# Reshaping a minibinder against a UspA domain-containing protein

The target is a bacterial UspA domain-containing protein.

Target sequence: MYRRILMPHDGSAFAERVLPHVTELAKRYEAEVHLLEIIPIQTPGLLAPELSVGTEPELAIDALDAAQQSLREAGRARLENLATHLQNEGVNVRWSIVDGDPVHEILAYAAKLDVDLIAMATHGRSGLARAILGSVTDAVLRRGNRPMLVVPVRGE

Starting binder sequence: MSLKEKILEAAKKPDNVFVVVKNDDGEVELLLIFPKSRPKYLEAMKELIDLYDEDKIDVYPSFEELLQ

Predicted structure:
Amino acid sequence: MYRRILMPHDGSAFAERVLPHVTELAKRYEAEVHLLEIIPIQTPGLLAPELSVGTEPELAIDALDAAQQSLREAGRARLENLATHLQNEGVNVRWSIVDGDPVHEILAYAAKLDVDLIAMATHGRSGLARAILGSVTDAVLRRGNRPMLVVPVRGE
Amino acid sequence: MSLKEKILEAAKKPDNVFVVVKNDDGEVELLLIFPKSRPKYLEAMKELIDLYDEDKIDVYPSFEELLQ
Repeated sequence: MYRRILMPHDGSAFAERVLPHVTELAKRYEAEVHLLEIIPIQTPGLLAPELSVGTEPELAIDALDAAQQSLREAGRARLENLATHLQNEGVNVRWSIVDGDPVHEILAYAAKLDVDLIAMATHGRSGLARAILGSVTDAVLRRGNRPMLVVPVRGE
Repeated sequence: MSLKEKILEAAKKPDNVFVVVKNDDGEVELLLIFPKSRPKYLEAMKELIDLYDEDKIDVYPSFEELLQ
């Protein structure tokens, strides 16, 4: 029985390739879909290494805060649009945005709510090799100890 | 070997059960992974795989065998 499905989102359209499968499952089992977008903590090395050199400390902190807030606002708009779409399909949906490490936050959320399925997309290349087990997906697989649905997405 | 027999054999191994679902072109459409840590997960596997055509499903008892 599938009552709660976790769909992590990394902010890319790539992550949404699981939506047809998640939608079908949620309708069939009347499952609640949980959209979780994780915003990695922005650091000087992550945004622009040049900004951290010679920049006044207050300006660097303000730039990092603005970047983090901008990503959260974009994520909120994205998840609200997705949630509206799923609701129009008759799916019971909730969404959350958190700052943090994707693997940690996915595992914590899944454990807290005892989700029945974690649905993720991964970049697929020829075969089922490394691309199906992208670094986040592989870590969730190895540590999550929960059913997973993984969609290999062929990139061009 | 039947799909039911493949599932029973995979369930005896220590790793997760890996289920590959293919599309009409024979390409992998999705991968389903079921831990054996709780008996309810194997029942959840049986429910979920019933949604797909049996002739488009392959079952593997380990990730290493899936990569072969």

Every structure and outcome here is a computational prediction about the interface, not a measurement.

## The second strand and the loop beyond it

Does p.Leu32Phe + p.Phe63Glu undermine what the starting binder already does well?

Result: No, it is predicted to build on it, and this mutant becomes the parent sequence. On the binder's second strand, Leu32 rests against target Leu149, whereas the larger Phe32 reaches both Leu149 and the target's helical Leu25, which binder Leu48 stops touching. In the binder's third helix, position 63 gives up target Leu133 and brings a negative charge near target Asp138. That looks unfavorable, so fuller hydrophobic packing at 32 is the likelier benefit, though neither substitution is tested alone.

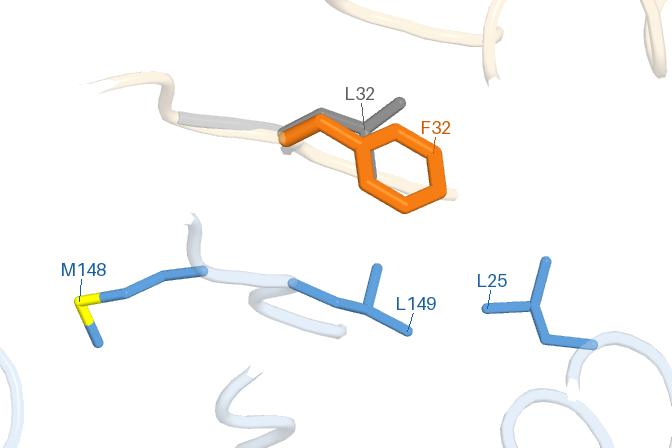
Binder p.Leu32Phe, with the old side chain gray, the new one orange, and target Leu25, Met148 and Leu149 blue. Only one of the repeated predictions is pictured each time, with dashes for its possible hydrogen bonds; a bond that most other predictions lack is treated as absent in the text.

What is the verdict on p.Arg38Tyr + p.Ala44Leu?

Result: Neutral, by prediction, so the parent sequence stays. The binder's loop residue Arg38 forms a salt bridge with target Asp114 but lies near the positive target Arg146. Tyr38 removes both charge interactions and hydrogen-bonds to target Asp116. In the binder's second helix, Leu44 leans on target Met1 and Tyr2, replacing Ala44's backbone hydrogen bond to that tyrosine. Gains and losses may cancel.

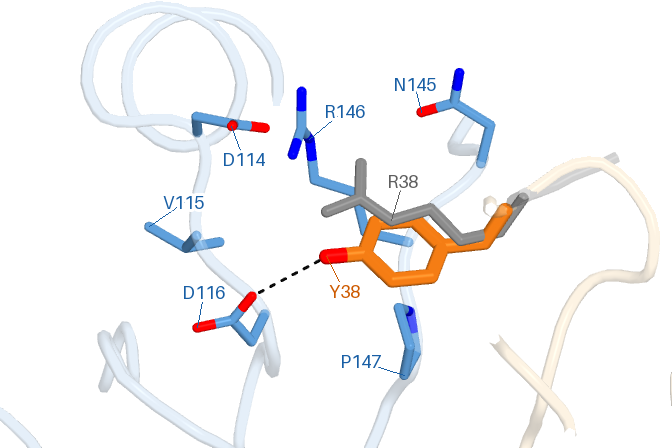
Binder p.Arg38Tyr with target Asp114, Asp116, Arg146 and Pro147.

What is p.Lys40Asn + p.Lys46Val likely to do to binding?

Result: Likely nothing, the prediction says, and neither substitution is kept. Binder Lys40, in the loop, only grazes target Met1, and Asn40 finds no lasting partner. Helical position 46 has no steady hold on the target as lysine or valine, so there is probably little to lose.

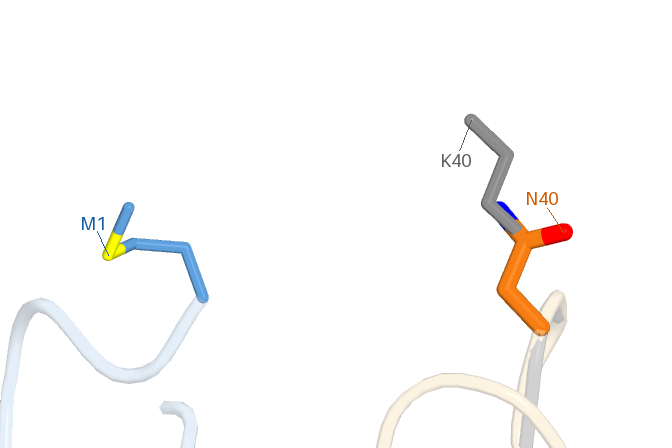
Binder p.Lys40Asn with target Met1.

Does p.Ile33Ser + p.Phe34Leu undermine the parent sequence's fit?

Result: Yes, severely, in the prediction. Binder Ile33 lies against target Leu141 and pairs its backbone with target Met148, while binder Phe34 covers target Pro147. The mutant cannot be placed reliably, so its contacts are unknown. Shrinking two adjacent strand residues, and making one polar, plausibly removes needed hydrophobic surface.

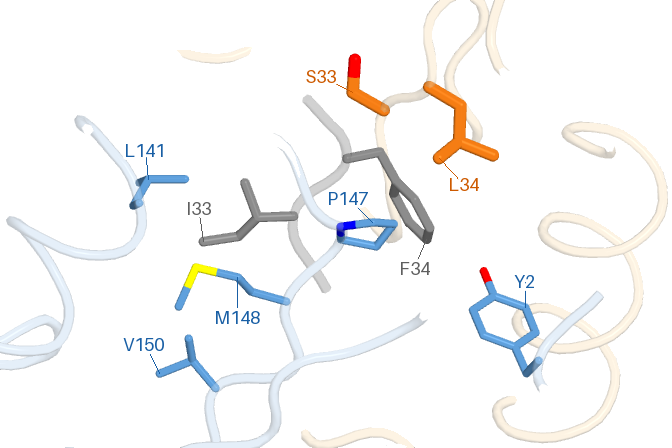
Binder p.Ile33Ser + p.Phe34Leu, overlaid on the parent sequence's pose, with target Leu141, Pro147 and Met148.

## The second helix and its neighboring strand

And the verdict on p.Met45Glu + p.Glu47Asp?

Result: Detrimental, as computed. Both sit in the binder's second helix. Glu45 loses methionine's faint contact with target Tyr2, and binder Ala44 loses its hydrogen bond to the same residue. Binder Glu47 spans target Met1 and Tyr29, while the shorter Asp47 holds only Tyr29. Reduced reach, or a charge replacing a hydrophobic side chain, could be responsible.

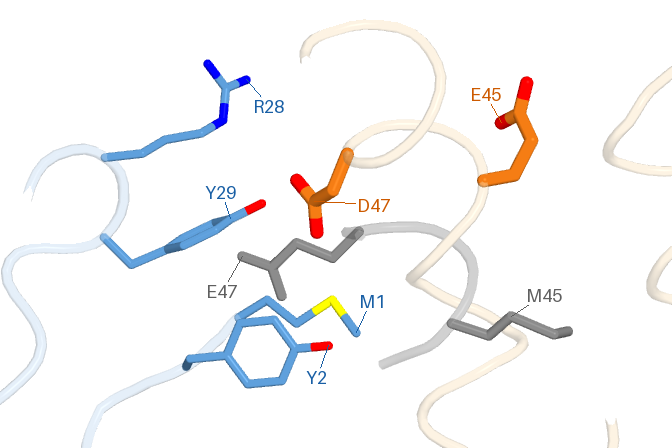
Binder p.Met45Glu + p.Glu47Asp with target Met1, Tyr2, Arg28 and Tyr29.

How is p.Leu30Ile + p.Glu47Arg likely to affect binding?

Result: It is predicted to diminish it greatly. The binder's strand residue Ile30 retains leucine's partners, target His21 and Leu149, and binder Arg47 lies against target Met1 and Tyr2. However, the whole binder shifts, parting its Leu31 side chain from target Val150 and its Leu51 from target Tyr29. Branching near the backbone at 30, or charge reversal at 47, may disturb the fit.

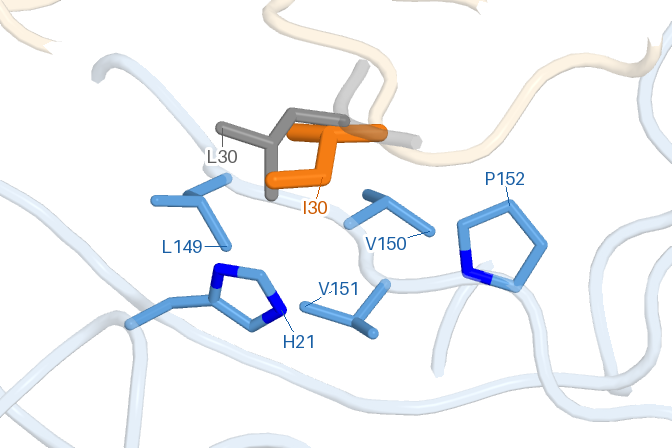
Binder p.Leu30Ile with target His21, Leu149 and Val150.

Does p.Leu30Asn + p.Glu43Trp undercut the parent sequence's strengths?

Result: Yes, it is predicted to. Binder Asn30 adds a hydrogen bond to target His21, but puts a polar amide against target Leu149, probably a poor exchange for leucine. On the binder's second helix, Trp43 settles onto target Met1, which Glu43 only skims, yet binder Glu47 loses that same partner.

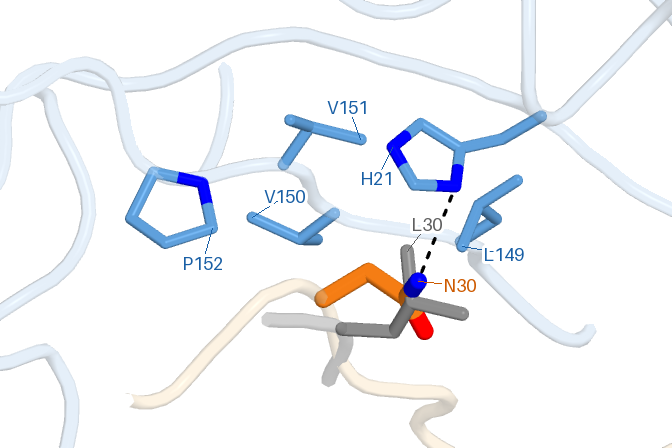
Binder p.Leu30Asn with target His21, Leu149 and Val150.

What verdict does p.Glu47Arg + p.Tyr52Phe receive?

Result: Detrimental, in the model. Binder Arg47 keeps the backbone hydrogen bond to target Tyr29 but lets go of target Met1. Just past the helix, binder Phe52 loses tyrosine's marginal contact with target Leu25. Both mutants carrying Arg47 fare worse, suggesting that a positive charge is unwelcome near target Arg28, although each has a second substitution.

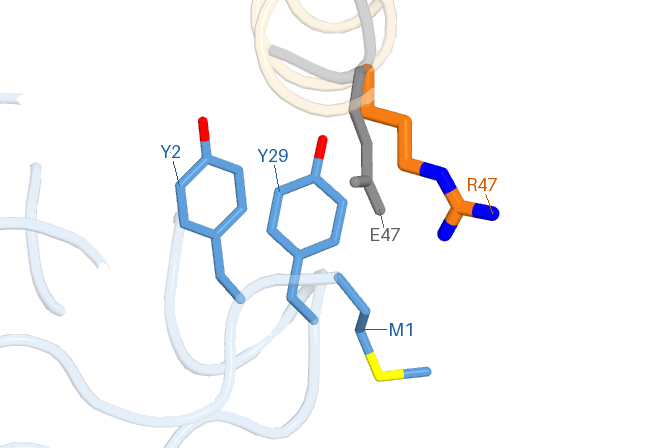
Binder p.Glu47Arg with target Met1, Tyr2 and Tyr29.

## Along the paired strands

What should p.Ile33Glu + p.Pro35Ile do to binding?

Result: Weaken it sharply, according to the prediction. Binder Glu33 keeps isoleucine's contacts with target Leu141 and Met148, and binder Ile35, like proline, meets the target loop from Asn145 to Pro147. Keeping a partner need not mean suiting it: a carboxylate against leucine probably sheds water without compensation, and losing proline may loosen the binder's loop. Between them, binder Phe34 leaves target Pro147.

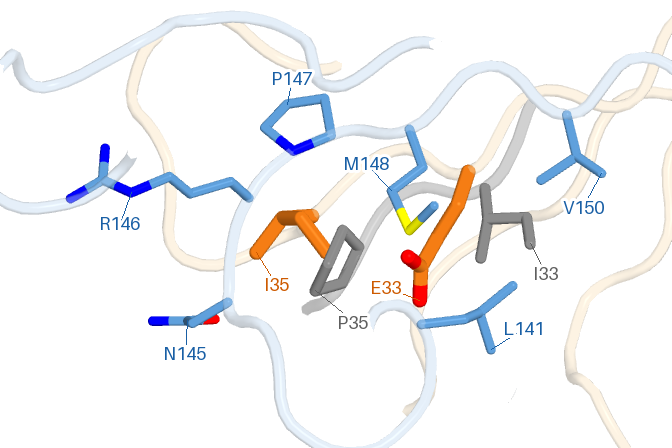
Binder p.Ile33Glu + p.Pro35Ile with target Leu141, Asn145, Arg146, Pro147 and Met148.

Does p.Glu29Tyr + p.Phe32Met undermine what the parent sequence does well?

Result: Yes, predicted binding suffers. Binder position 29 touches target His21 with either side chain. Further along the strand, Met32 only brushes target Met148 and Leu149, where Phe32 bridges target Leu25 and Leu149. Losing the ring seems the likelier cause, even though binder Leu48 regains target Leu25.

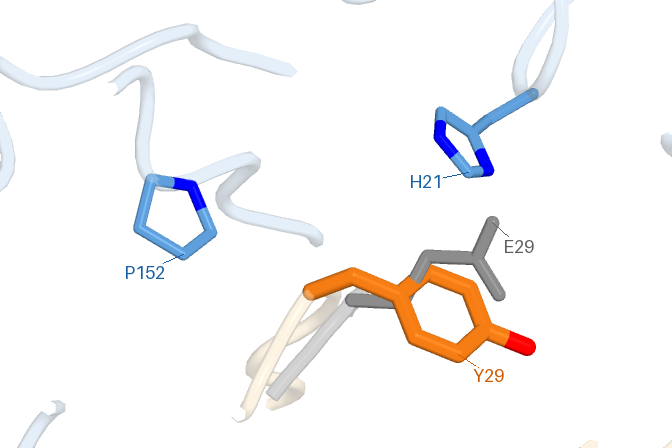
Binder p.Glu29Tyr with target His21 and Pro152.

The verdict on p.Leu31Asn + p.Leu66Val?

Result: Strongly detrimental, by prediction. Binder Asn31 preserves leucine's backbone pairing with target Val150 and adds another hydrogen bond there. In the binder's third helix, Val66 loses leucine's contact with target Leu128, and binder Val28 loses that partner too. The extra bond apparently cannot repay the hydrophobic surface removed across the two positions.

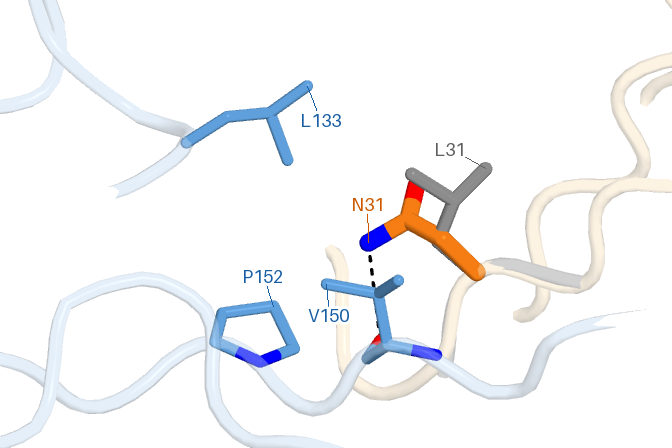
Binder p.Leu31Asn with target Leu133, Val150 and Pro152.

What is p.Phe32Val + p.Leu51Arg likely to do to binding?

Result: A large drop is expected. The binder's small Val32 misses target Leu25 and scarcely reaches target Leu149. In its second helix, Leu51 rests on target Arg28 and Tyr29; Arg51 gains a salt bridge to target Glu24 but leaves Tyr29 and brings like charge beside Arg28. Lost packing and repulsion may both contribute.

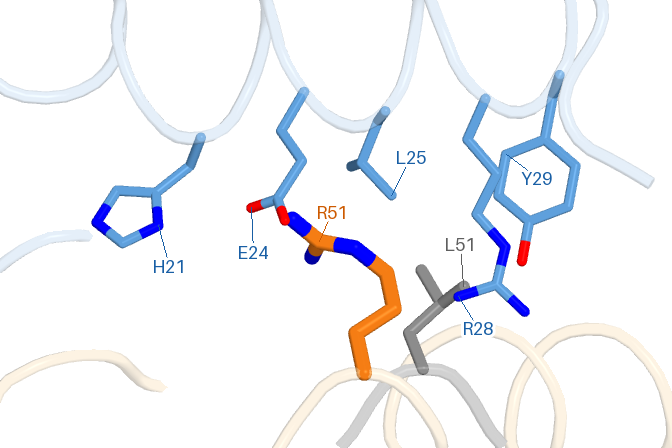
Binder p.Leu51Arg with target Glu24, Leu25, Arg28 and Tyr29.

## The loops, the third helix and the strand's end

Does p.Glu27Asp + p.Leu67Gln erode the parent sequence's hold on the target?

Result: Yes, the modelled hold weakens. The binder's loop position 27 keeps its salt bridge to target Arg154. In the third helix, Gln67 loses leucine's contact with target Ala129. Binder Val28 and Leu66 also leave target Leu128, while binder Leu3 and Lys6 meet target Ile132, perhaps an unequal trade.

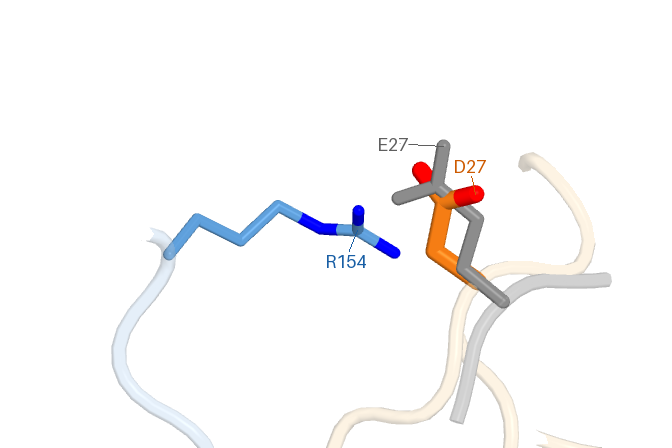
Binder p.Glu27Asp with target Arg154.

What is the verdict on p.Ile33Tyr + p.Leu66Ala?

Result: Detrimental, as predicted. Binder Tyr33 maintains the strand pairing and the contact with target Leu141, and adds packing against target Met148. Binder Ala66 falls short of target Leu128, and binder Glu27 loses its salt bridge to target Arg154. The cost could lie in added bulk at 33, lost bulk at 66, or both.

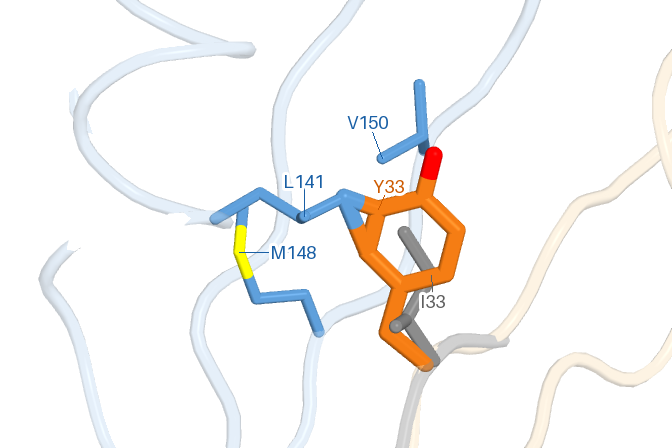
Binder p.Ile33Tyr with target Leu141, Met148 and Val150.

How is binding likely to respond to p.Pro35Gly + p.Glu43Arg?

Result: It is predicted to fall steeply. Binder Pro35 nestles against target Asn145, Arg146 and Pro147, and Gly35 holds none of them. Binder Arg43 loses only glutamate's light touch on target Met1. Glycine is the stronger suspect, since it removes both a packing surface and a backbone restraint.

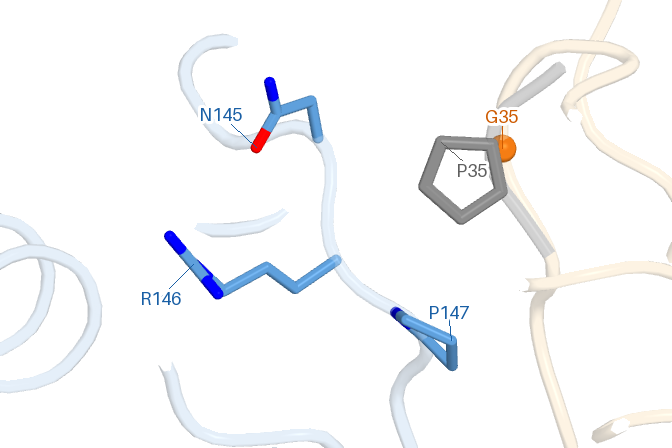
Binder p.Pro35Gly with target Asn145, Arg146 and Pro147.

Does p.Ser2Thr + p.Arg38Tyr undermine what the parent sequence already does well?

Result: No, it is predicted to build on it, and both substitutions are kept. Binder position 2, in a loop, has no stable target partner either way. Binder Tyr38 gives up arginine's salt bridge to target Asp114, escapes the like charge of target Arg146, and rests on target Met1 and Pro147. Binder Phe18 gains target Leu141 and binder Glu47 forms a salt bridge with target Arg28, although binder Ala44 loses its bond to target Tyr2. Trading repulsion for aromatic packing may help, but Tyr38 sits differently and brings no net gain alongside Leu44, so it cannot take sole credit.

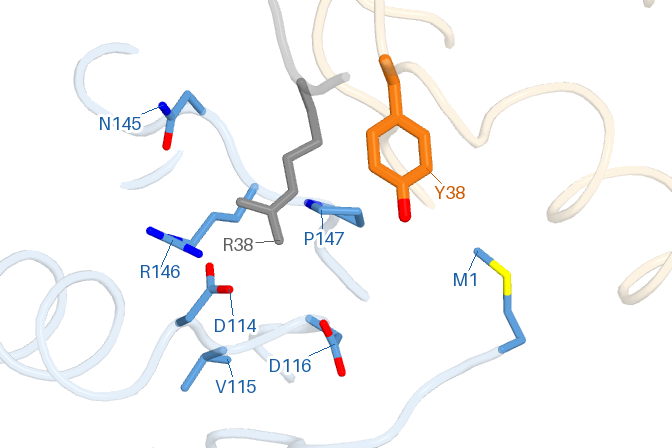
Binder p.Arg38Tyr with target Met1, Asp114, Arg146 and Pro147.

## The interface as a whole

The best design carries p.Ser2Thr + p.Leu32Phe + p.Arg38Tyr + p.Phe63Glu. Its interface is modelled with confidence, and it is predicted to bind far better than the starting binder.

Final binder sequence: MTLKEKILEAAKKPDNVFVVVKNDDGEVELLFIFPKSYPKYLEAMKELIDLYDEDKIDVYPSEEELLQ

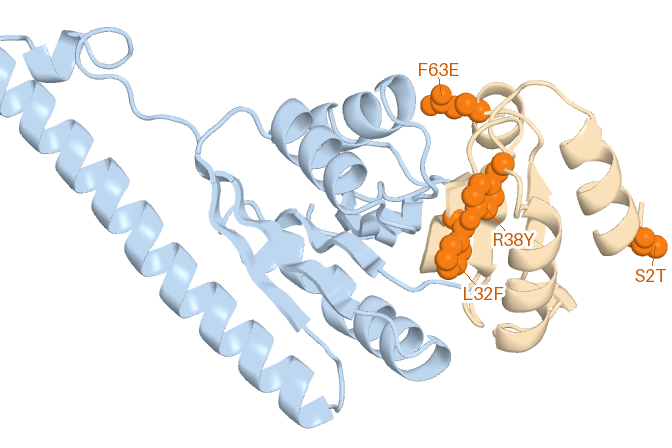
The final complex, with the target pale blue, the binder pale orange, and side chains that differ from the start as orange spheres.

So what does this target want? The predictions favor a binder strand whose positions 31 and 33 pair with the backbone of target Val150 and Met148, and whose side chains are hydrophobic: Leu30, Leu31, Phe32, Ile33 and Phe34. The ring at 32 spans target Leu25 and Leu149. Beyond the strand, they favor binder Pro35 against the target loop and, in a suitable context, Tyr38. In the second helix, binder Glu47 and Leu51 suit target Arg28 and Tyr29.

Because the substitutions come in pairs, lessons about single positions remain inferences. The predictions lean toward keeping binder Leu66 and Leu67, though neither has a steady target contact in the final model. They disfavor polar replacements at binder positions 30, 31 and 33, smaller side chains at 32, loss of proline at 35, and arginine at 47 or 51, even where the change offers a new hydrogen bond or salt bridge.